# Design review: a minibinder for a Eubacteriales recombinase family protein

The target is a recombinase family protein from Eubacteriales.

Target sequence: MEQRRGAWIYCAIDAPDDTHDTLKEQFKQLIDYADQMELEVVGSSSDVGAKPLWERNGFRQFVNQVQKGSVKVLLIMNRNCLSRSSMQLARVQILQESHGVRVYSPMEGEIGFSH

Starting binder sequence: MTEEELLAKFREFARRAGFTSDDGGAFALDPDAPPETRRAFRLLLEVMRRIARGEDEDAVDLLN

Predicted complex (target, then binder):
């Protein structure tokens, strides 16, 4: 039995609030992208504001599902949806390596993090 | 159906199927969910897609 990789759609903006149109637009593009990549979407979450990643409720839900083993792909619009902080991105790299999670963007392709 | 009624129906469907998270900001499918639950989650995602596109009448049709 073949299984599609489980994917999480994560929508985020730096602004402290949103009219919800930006987050809705991200979701629309990311779910279409997941279909193009033949991924099984197993969850979705969103955040607003520039808080550190592990303080964001939506990002923590993604991490929780990674730890359950159901999520192998993270879909985001671009690198800035995560963080501009190299320290926070290094923590994402550790999560990625520890659980075999790969990150993709329809704008950037597969997103890699430097050693 | 009004947008308010659509959103209420959508959220009730998601809640009854167990897809909402504790913090209310996420929708998640359990990794051990049976096939019928996985099909319901795919319906949830399609409804979300239609709402995000402003296609509320199509979203209503999917929930009916």
């Amino acid at each position: 039995m073949e299984q599609r990789r489980g994917a999480w759609i994560y929508c985020a903006i730096d602004a402290p609030d949103d009219t919800h149109d930006t987050l809705k637009e991200q979701f629309k593009q990311l779910i279409d992208y997941a279909d193009q990549m033949e991924l099984e979407v197993v969850g979705s979450s969103s955040d607003v504001g520039a808080k550190p990643l592990w303080e964001r409720n939506g990002f923590r839900q993604f991490v929780n599902q990674v730890q359950k083993g159901s999520v192998k792909v993270l879909l985001i619009m671009n690198r800035n949806c995560l963080s501009r902080s190299s320290m926070q991105l290094a923590r994402v790299q550790i999560l990625q390596e520890s659980h075999g999670v790969r990150v993709y963007s329809p704008m950037e392709g597969e997103i890699g993090f430097s050693h | 159906m009004t947008e308010e009624e659509l959103l209420a129906k959508f959220r009730e469907f998601a809640r009854r199927a167990g897809f909402t998270s504790d913090d209310g900001g996420a929708f998640a499918l359990d990794p051990d969910a049976p096939p019928e639950t996985r099909r319901a989650f795919r319906l949830l995602l399609e409804v979300m897609r239609r709402i995000a596109r402003g296609e509320d009448e199509d979203a209503v049709d999917l929930l009916n």

The effect of each change is inferred from a predicted model of the interface, so structures and outcomes alike are computed, not measured.

## The binder's helices and second strand

Candidate 1, D61A, assessed against the target, shows essentially no change in predicted affinity. Position 61 lies in the binder's third helix, where neither aspartate nor alanine keeps up any contact with the target, so the lost charge appears to matter little. The starting design remains the incumbent, the best design so far and the basis for the next change.

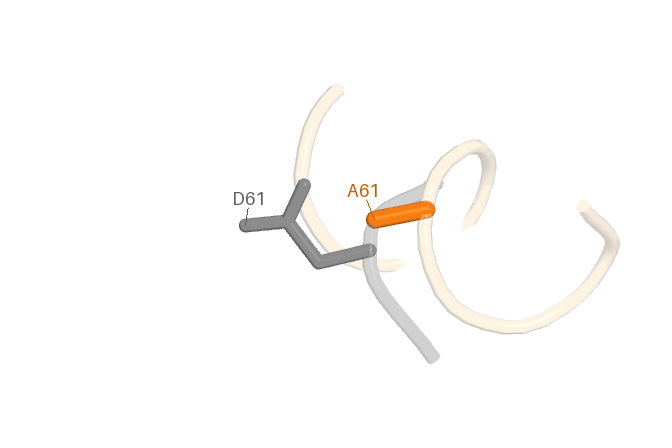
Close-up of D61A, with the old side chain gray and the new one orange; target residues, otherwise blue, are too distant to be drawn. These views use one predicted model apiece and draw its polar contacts as dashes; the text goes by what most predictions agree on, which may be fewer bonds.

Candidate 2 is F41Y, which the model suggests leaves affinity far lower than before. F41, in the binder's second helix, rests against target V42, and with tyrosine there the binder cannot be placed reliably. The only addition is a hydroxyl, so a plausible reading is that the ring sits where there is neither room nor a hydrogen-bond partner for it. The change is dropped.

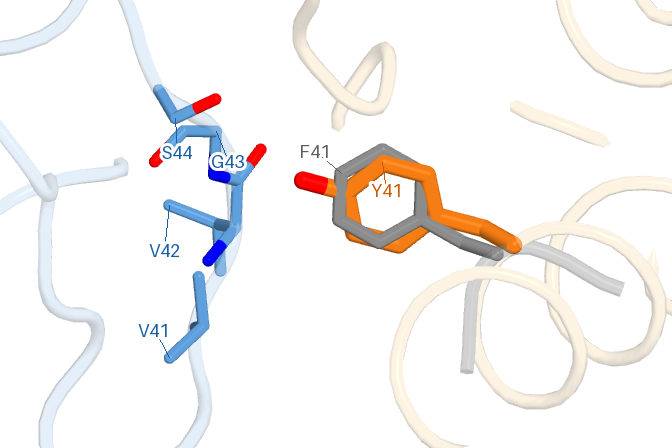
F41Y on the binder, beside target V41, V42, G43 and S44.

With S21P+A28F+L29P+L45I, candidate 3, modeling suggests that the binder loses a great deal of affinity. In the incumbent, first-strand S21 grazes target Q61, and second-helix L45 lies against target I31 and V41. On the second strand, A28 meets target W8 and Q65, while L29 both touches target V42 and hydrogen-bonds to it backbone to backbone. The variant has no dependable bound arrangement. Prolines could disrupt either strand and phenylalanine could overfill the alanine's space, but this candidate cannot separate those effects. None of the changes is kept.

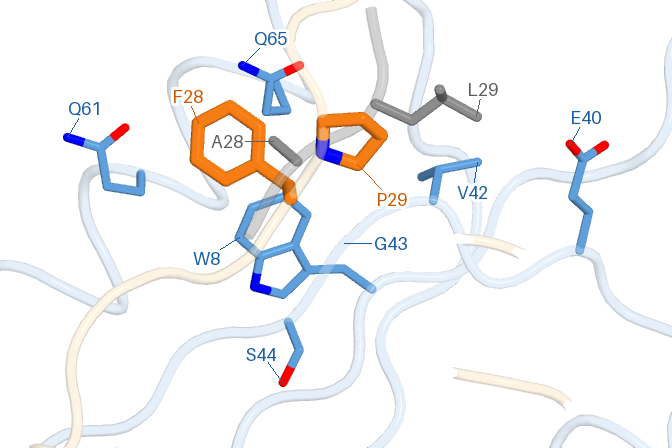
The binder changes A28F+L29P, with target W8, E40, V42, G43, S44, Q61 and Q65.

The computed binding call for candidate 4, R38K, is a loss. R38 reaches from the binder's second helix to form a salt bridge with target E40, whereas lysine finds no lasting partner. Positive charge alone seems insufficient, and the longer reach and forked hydrogen-bonding head of arginine probably matter. R38 stays.

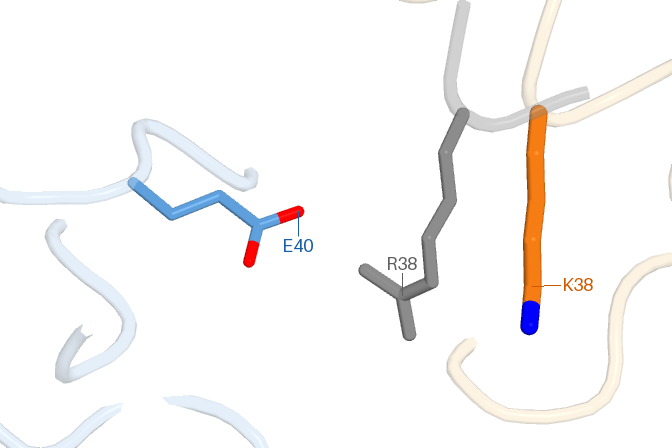
R38K on the binder, shown with target E40.

## Around the binder's strands and first helix

Under D23Q, candidate 5, interaction with the target is predicted to be largely unaffected. D23, in the loop between the binder's strands, only brushes target N57 and Q61. The longer, neutral glutamine settles against N57, but this closer contact brings no evident benefit, and the incumbent stands.

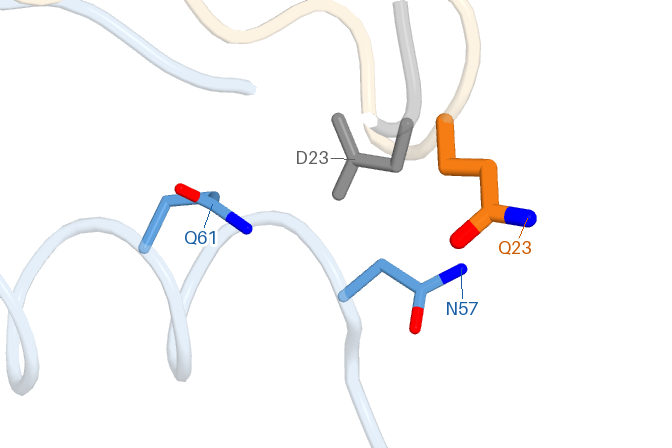
D23Q on the binder, near target N57 and Q61.

Candidate 6, L29P alone, assessed against the target, gives a large loss in predicted affinity. Leucine supplies a backbone hydrogen bond and side-chain packing to target V42, and with proline the model finds no convincing complex. Proline lacks an amide hydrogen and fits poorly in a regular strand, so it probably breaks the pairing between the two proteins. This change could account for candidate 3 by itself, although that does not clear the other changes made there. It is discarded.

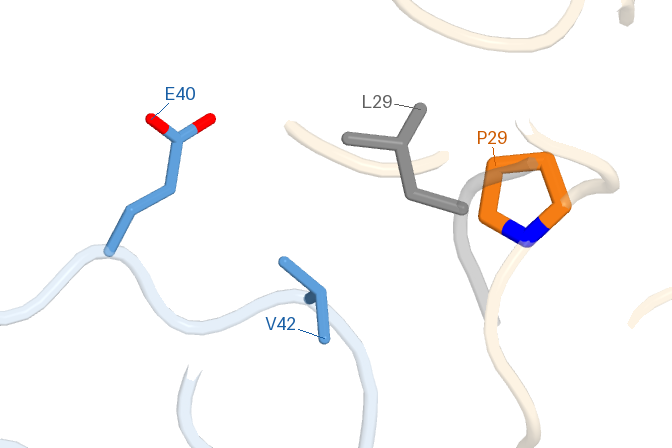
L29P on the binder, with target E40 and V42.

Candidate 7 is A17H, and the model suggests it leaves affinity higher than before. Neither alanine nor histidine at this first-helix position holds a contact with the target. Elsewhere, binder D30 gains a salt bridge with target K68. Histidine may subtly alter how the binder presents its binding face, but no direct contact explains the gain. The A17H design becomes the incumbent.

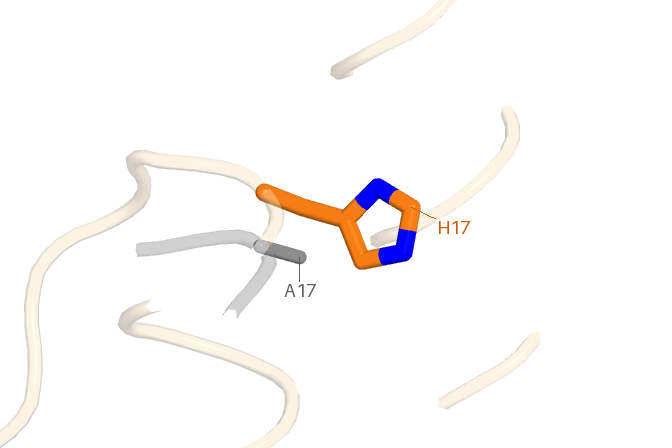
A17H on the binder, with no target residue near enough to draw.

## The face of the binder's second helix

With L45Q, candidate 8, modeling suggests that the binder loses much of its affinity. In the incumbent, L45 sits against target V41. Glutamine keeps that contact and adds a hydrogen bond to the V41 backbone, while binder E3 comes close to the like-charged target D21. The new bond probably fails to repay the cost of putting a polar amide on a hydrophobic patch, and the charge repulsion may add to the penalty. L45 is retained.

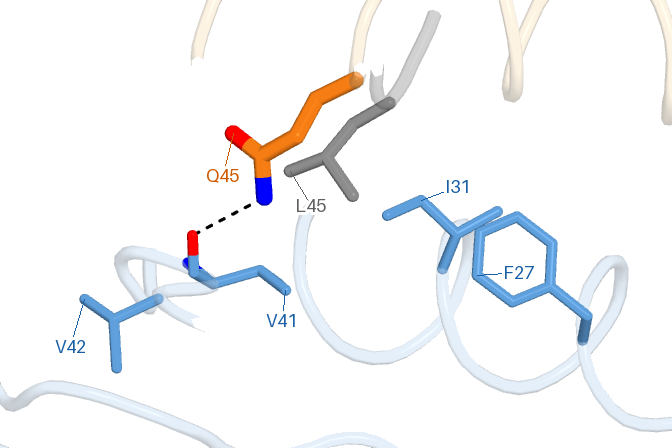
L45Q on the binder, among target F27, I31, V41 and V42.

Candidate 9 repeats F41Y, now alongside the incumbent's H17, and the computed binding call is a large loss. Here F41 covers both target V42 and G43, and tyrosine again leaves the binder without a credible placement. Because glycine has no side chain, the ring can lie close to the target's backbone, which may leave little space for a hydroxyl. The incumbent is unchanged.

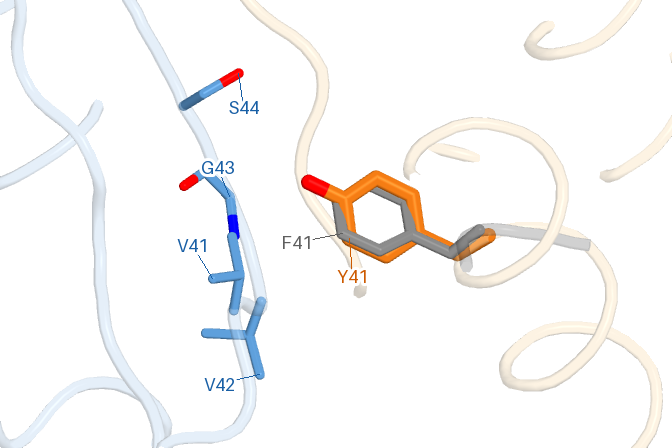
F41Y on the binder, next to the target stretch from V41 to S44.

Under D30E+F41L+M48G+R53K, candidate 10, interaction with the target is predicted to be disfavoured. In the binder's loop, E30 preserves the salt bridge to target K68. Along the second helix, L41 keeps target V42 but loses G43, G48 hardly reaches the target F27 ring that methionine lay against, and K53 stays on target K28 without arginine's bridge to target D32. Binder L45 picks up a contact with target F27. Thinner packing at positions 41 and 48 is a reasonable suspect, though no single change is isolated. The set is dropped.

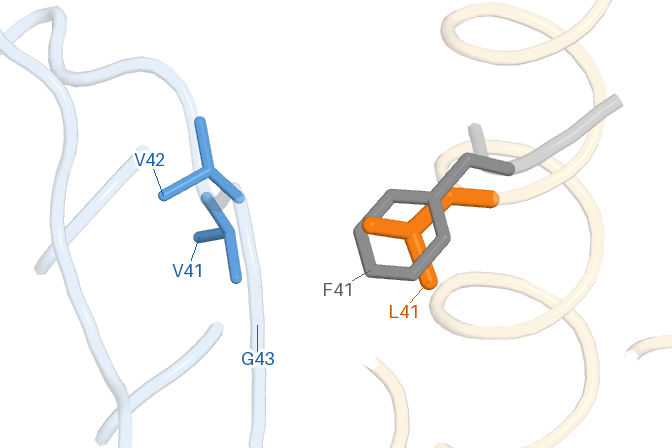
The binder change F41L, with target V41, V42 and G43.

Candidate 11, A26L+R38A+A52L+R53K, assessed against the target, gives a steep fall in predicted affinity. In the incumbent, second-strand A26 fits against target S45 and Q61, R38 pairs with target E40, A52 meets target K24, and R53 engages target K28 and D32. The variant's placement is too uncertain for new contacts to be read. Leucines may crowd the spaces that alanines filled, and A38 cannot make a salt bridge, but their separate shares are unknown. Nothing is carried forward from this set.

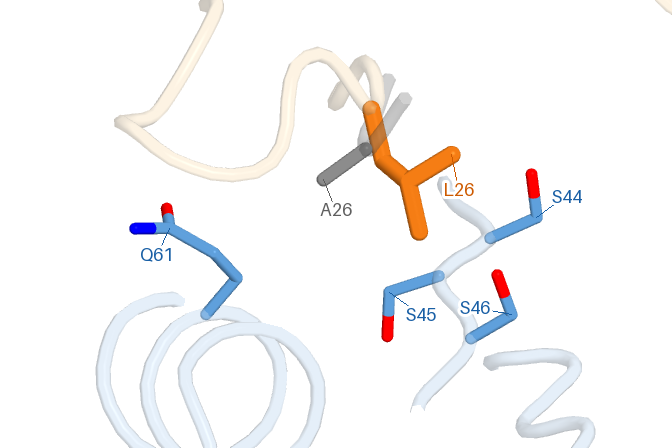
A26L, with the variant overlaid on the earlier design's pose, beside target S44, S45, S46 and Q61.

## The binder's second strand and the helix end

Candidate 12 is D30Y, which the model suggests leaves affinity about where it was. D30, in the loop just after the binder's second strand, forms the salt bridge with target K68, and tyrosine gives this up without gaining a stable contact. The bridge therefore looks dispensable, which also makes it a doubtful explanation for the benefit of A17H. The incumbent keeps D30.

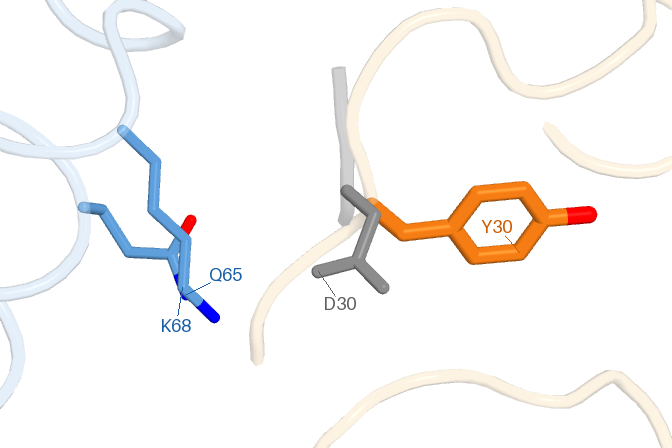
D30Y on the binder, near target Q65 and K68.

With L29Y, candidate 13, modeling suggests that the binder's affinity drops sharply. Tyrosine retains leucine's backbone hydrogen bond and packing with target V42 and adds a hydrogen bond to target E40, while the bridge from binder D30 to target K68 disappears. Candidate 12 loses that bridge at no apparent cost, so the contacts do not readily explain this result. The larger, more polar ring may simply fit poorly beside the paired strands. L29 stays.

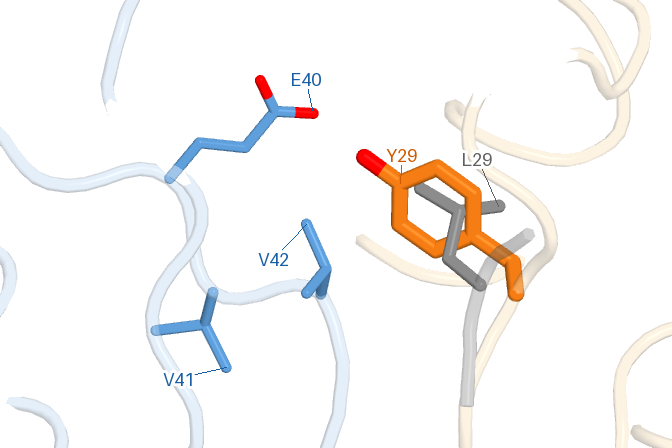
L29Y on the binder, with target E40, V41 and V42.

The computed binding call for candidate 14, R53A, is a gain. R53, late in the binder's second helix, lies against target K28 and forms a salt bridge with target D32. Alanine keeps only the K28 contact. One interpretation is that holding a long, positive side chain beside a lysine costs more than the bridge returns; the lysine in candidates 10 and 11 would not have relieved that. The incumbent now carries A17H+R53A.

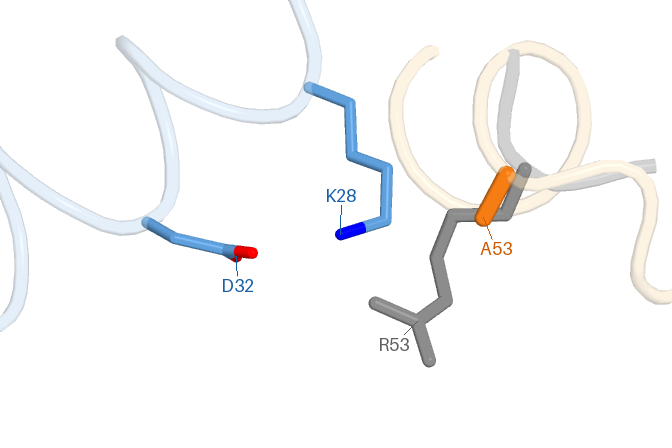
R53A on the binder, beside target K28 and D32.

Under A26H, candidate 15, interaction with the target is predicted to be strongly disfavoured. Alanine on the binder's second strand contacts target S45 and Q61, and histidine keeps both while also reaching target W8. Despite the added contact, the ring may be too bulky or too polar for this space, straining the adjacent backbone pairing of binder F27 with target S44. A size limit would also fit candidate 11, which includes A26L. The change is rejected.

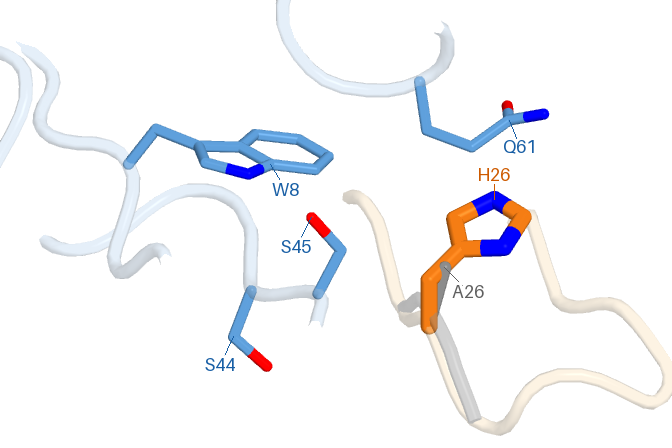
A26H on the binder, among target W8, S44, S45 and Q61.

## The rim of the interface and the outer helices

Candidate 16, E4A+D23E+G24E+M48Q, assessed against the target, gives a gain in predicted affinity. Binder positions 4, in the first helix, and 23, in the loop, have no persistent target contact before or after. G24 only skims target S46, whereas E24 rests against target N57. In the second helix, Q48 preserves methionine's contact with target F27, as suits a side chain of similar length. The new loop contact may contribute, but the credit belongs to the set as a whole. All four changes enter the incumbent.

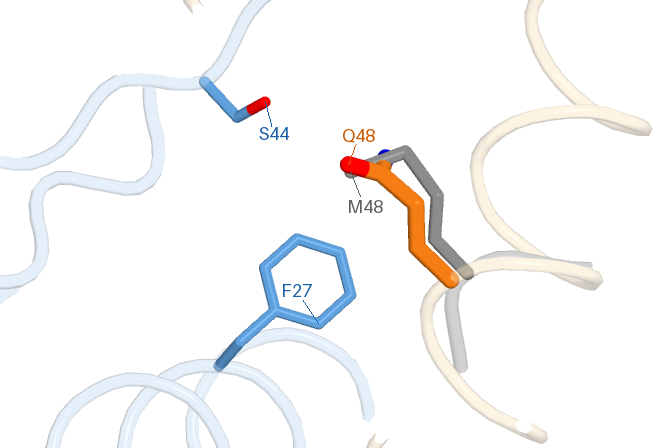
The binder change M48Q, with target F27 and S44.

Candidate 17 applies D61A to this incumbent, and the model suggests it leaves affinity roughly where it was. As in candidate 1, neither side chain at this third-helix position engages the target in any sustained way. The change is not adopted.

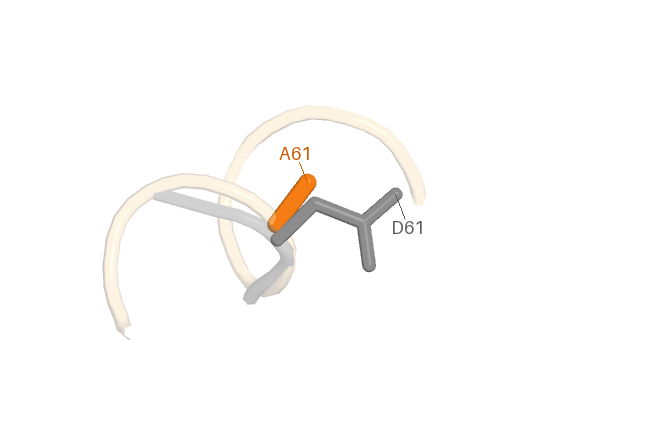
D61A on the binder, with no target residue within drawing range.

## The interface as a whole

The best design overall is candidate 16, which differs from the start by E4A+A17H+D23E+G24E+M48Q+R53A. Its predicted binding is far better than that of the starting design, and its interface is modelled with confidence.

Final binder sequence: MTEAELLAKFREFARRHGFTSDEEGAFALDPDAPPETRRAFRLLLEVQRRIAAGEDEDAVDLLN

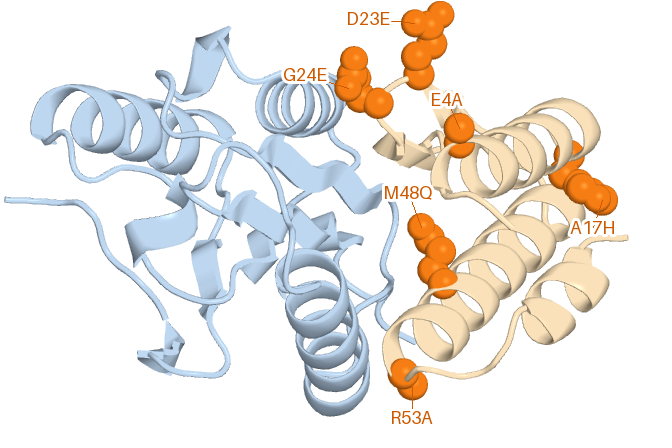
The whole final complex, with the target pale blue, the binder pale orange and the side chains that differ from the start as orange spheres.

The predictions favor a binder that pairs its second strand with the target's backbone, binder F27 to target S44 and binder L29 to target V42. Position 29 does best as leucine, with both proline and tyrosine heavily penalized. Position 26 favors a small alanine against target S45 and Q61. Alanine is also the cautious choice at 28, against target W8 and Q65, although it is never changed alone.

On the second helix, the predictions favor nonpolar side chains at the center: phenylalanine at 41 over target V42 and G43, and leucine at 45 against target I31 and V41. Arginine is preferred to lysine at 38 for reaching target E40, and alanine to arginine at 53 beside target K28. At 48, either methionine or glutamine covers target F27. The best design also sets binder R49 against target I31, A52 against target K24, and P31 against target S70.

The loops appear more forgiving. Binder D22 hydrogen-bonds to target N57 and E24 lies against the same residue, though neither contact is tested separately, and positions 23 and 30 tolerate the single changes tried. The things to avoid, on these predictions, are proline in the pairing strand, bulky rings at 26 or 29, and added polar groups at 41 or 45, even when they offer an extra contact or hydrogen bond.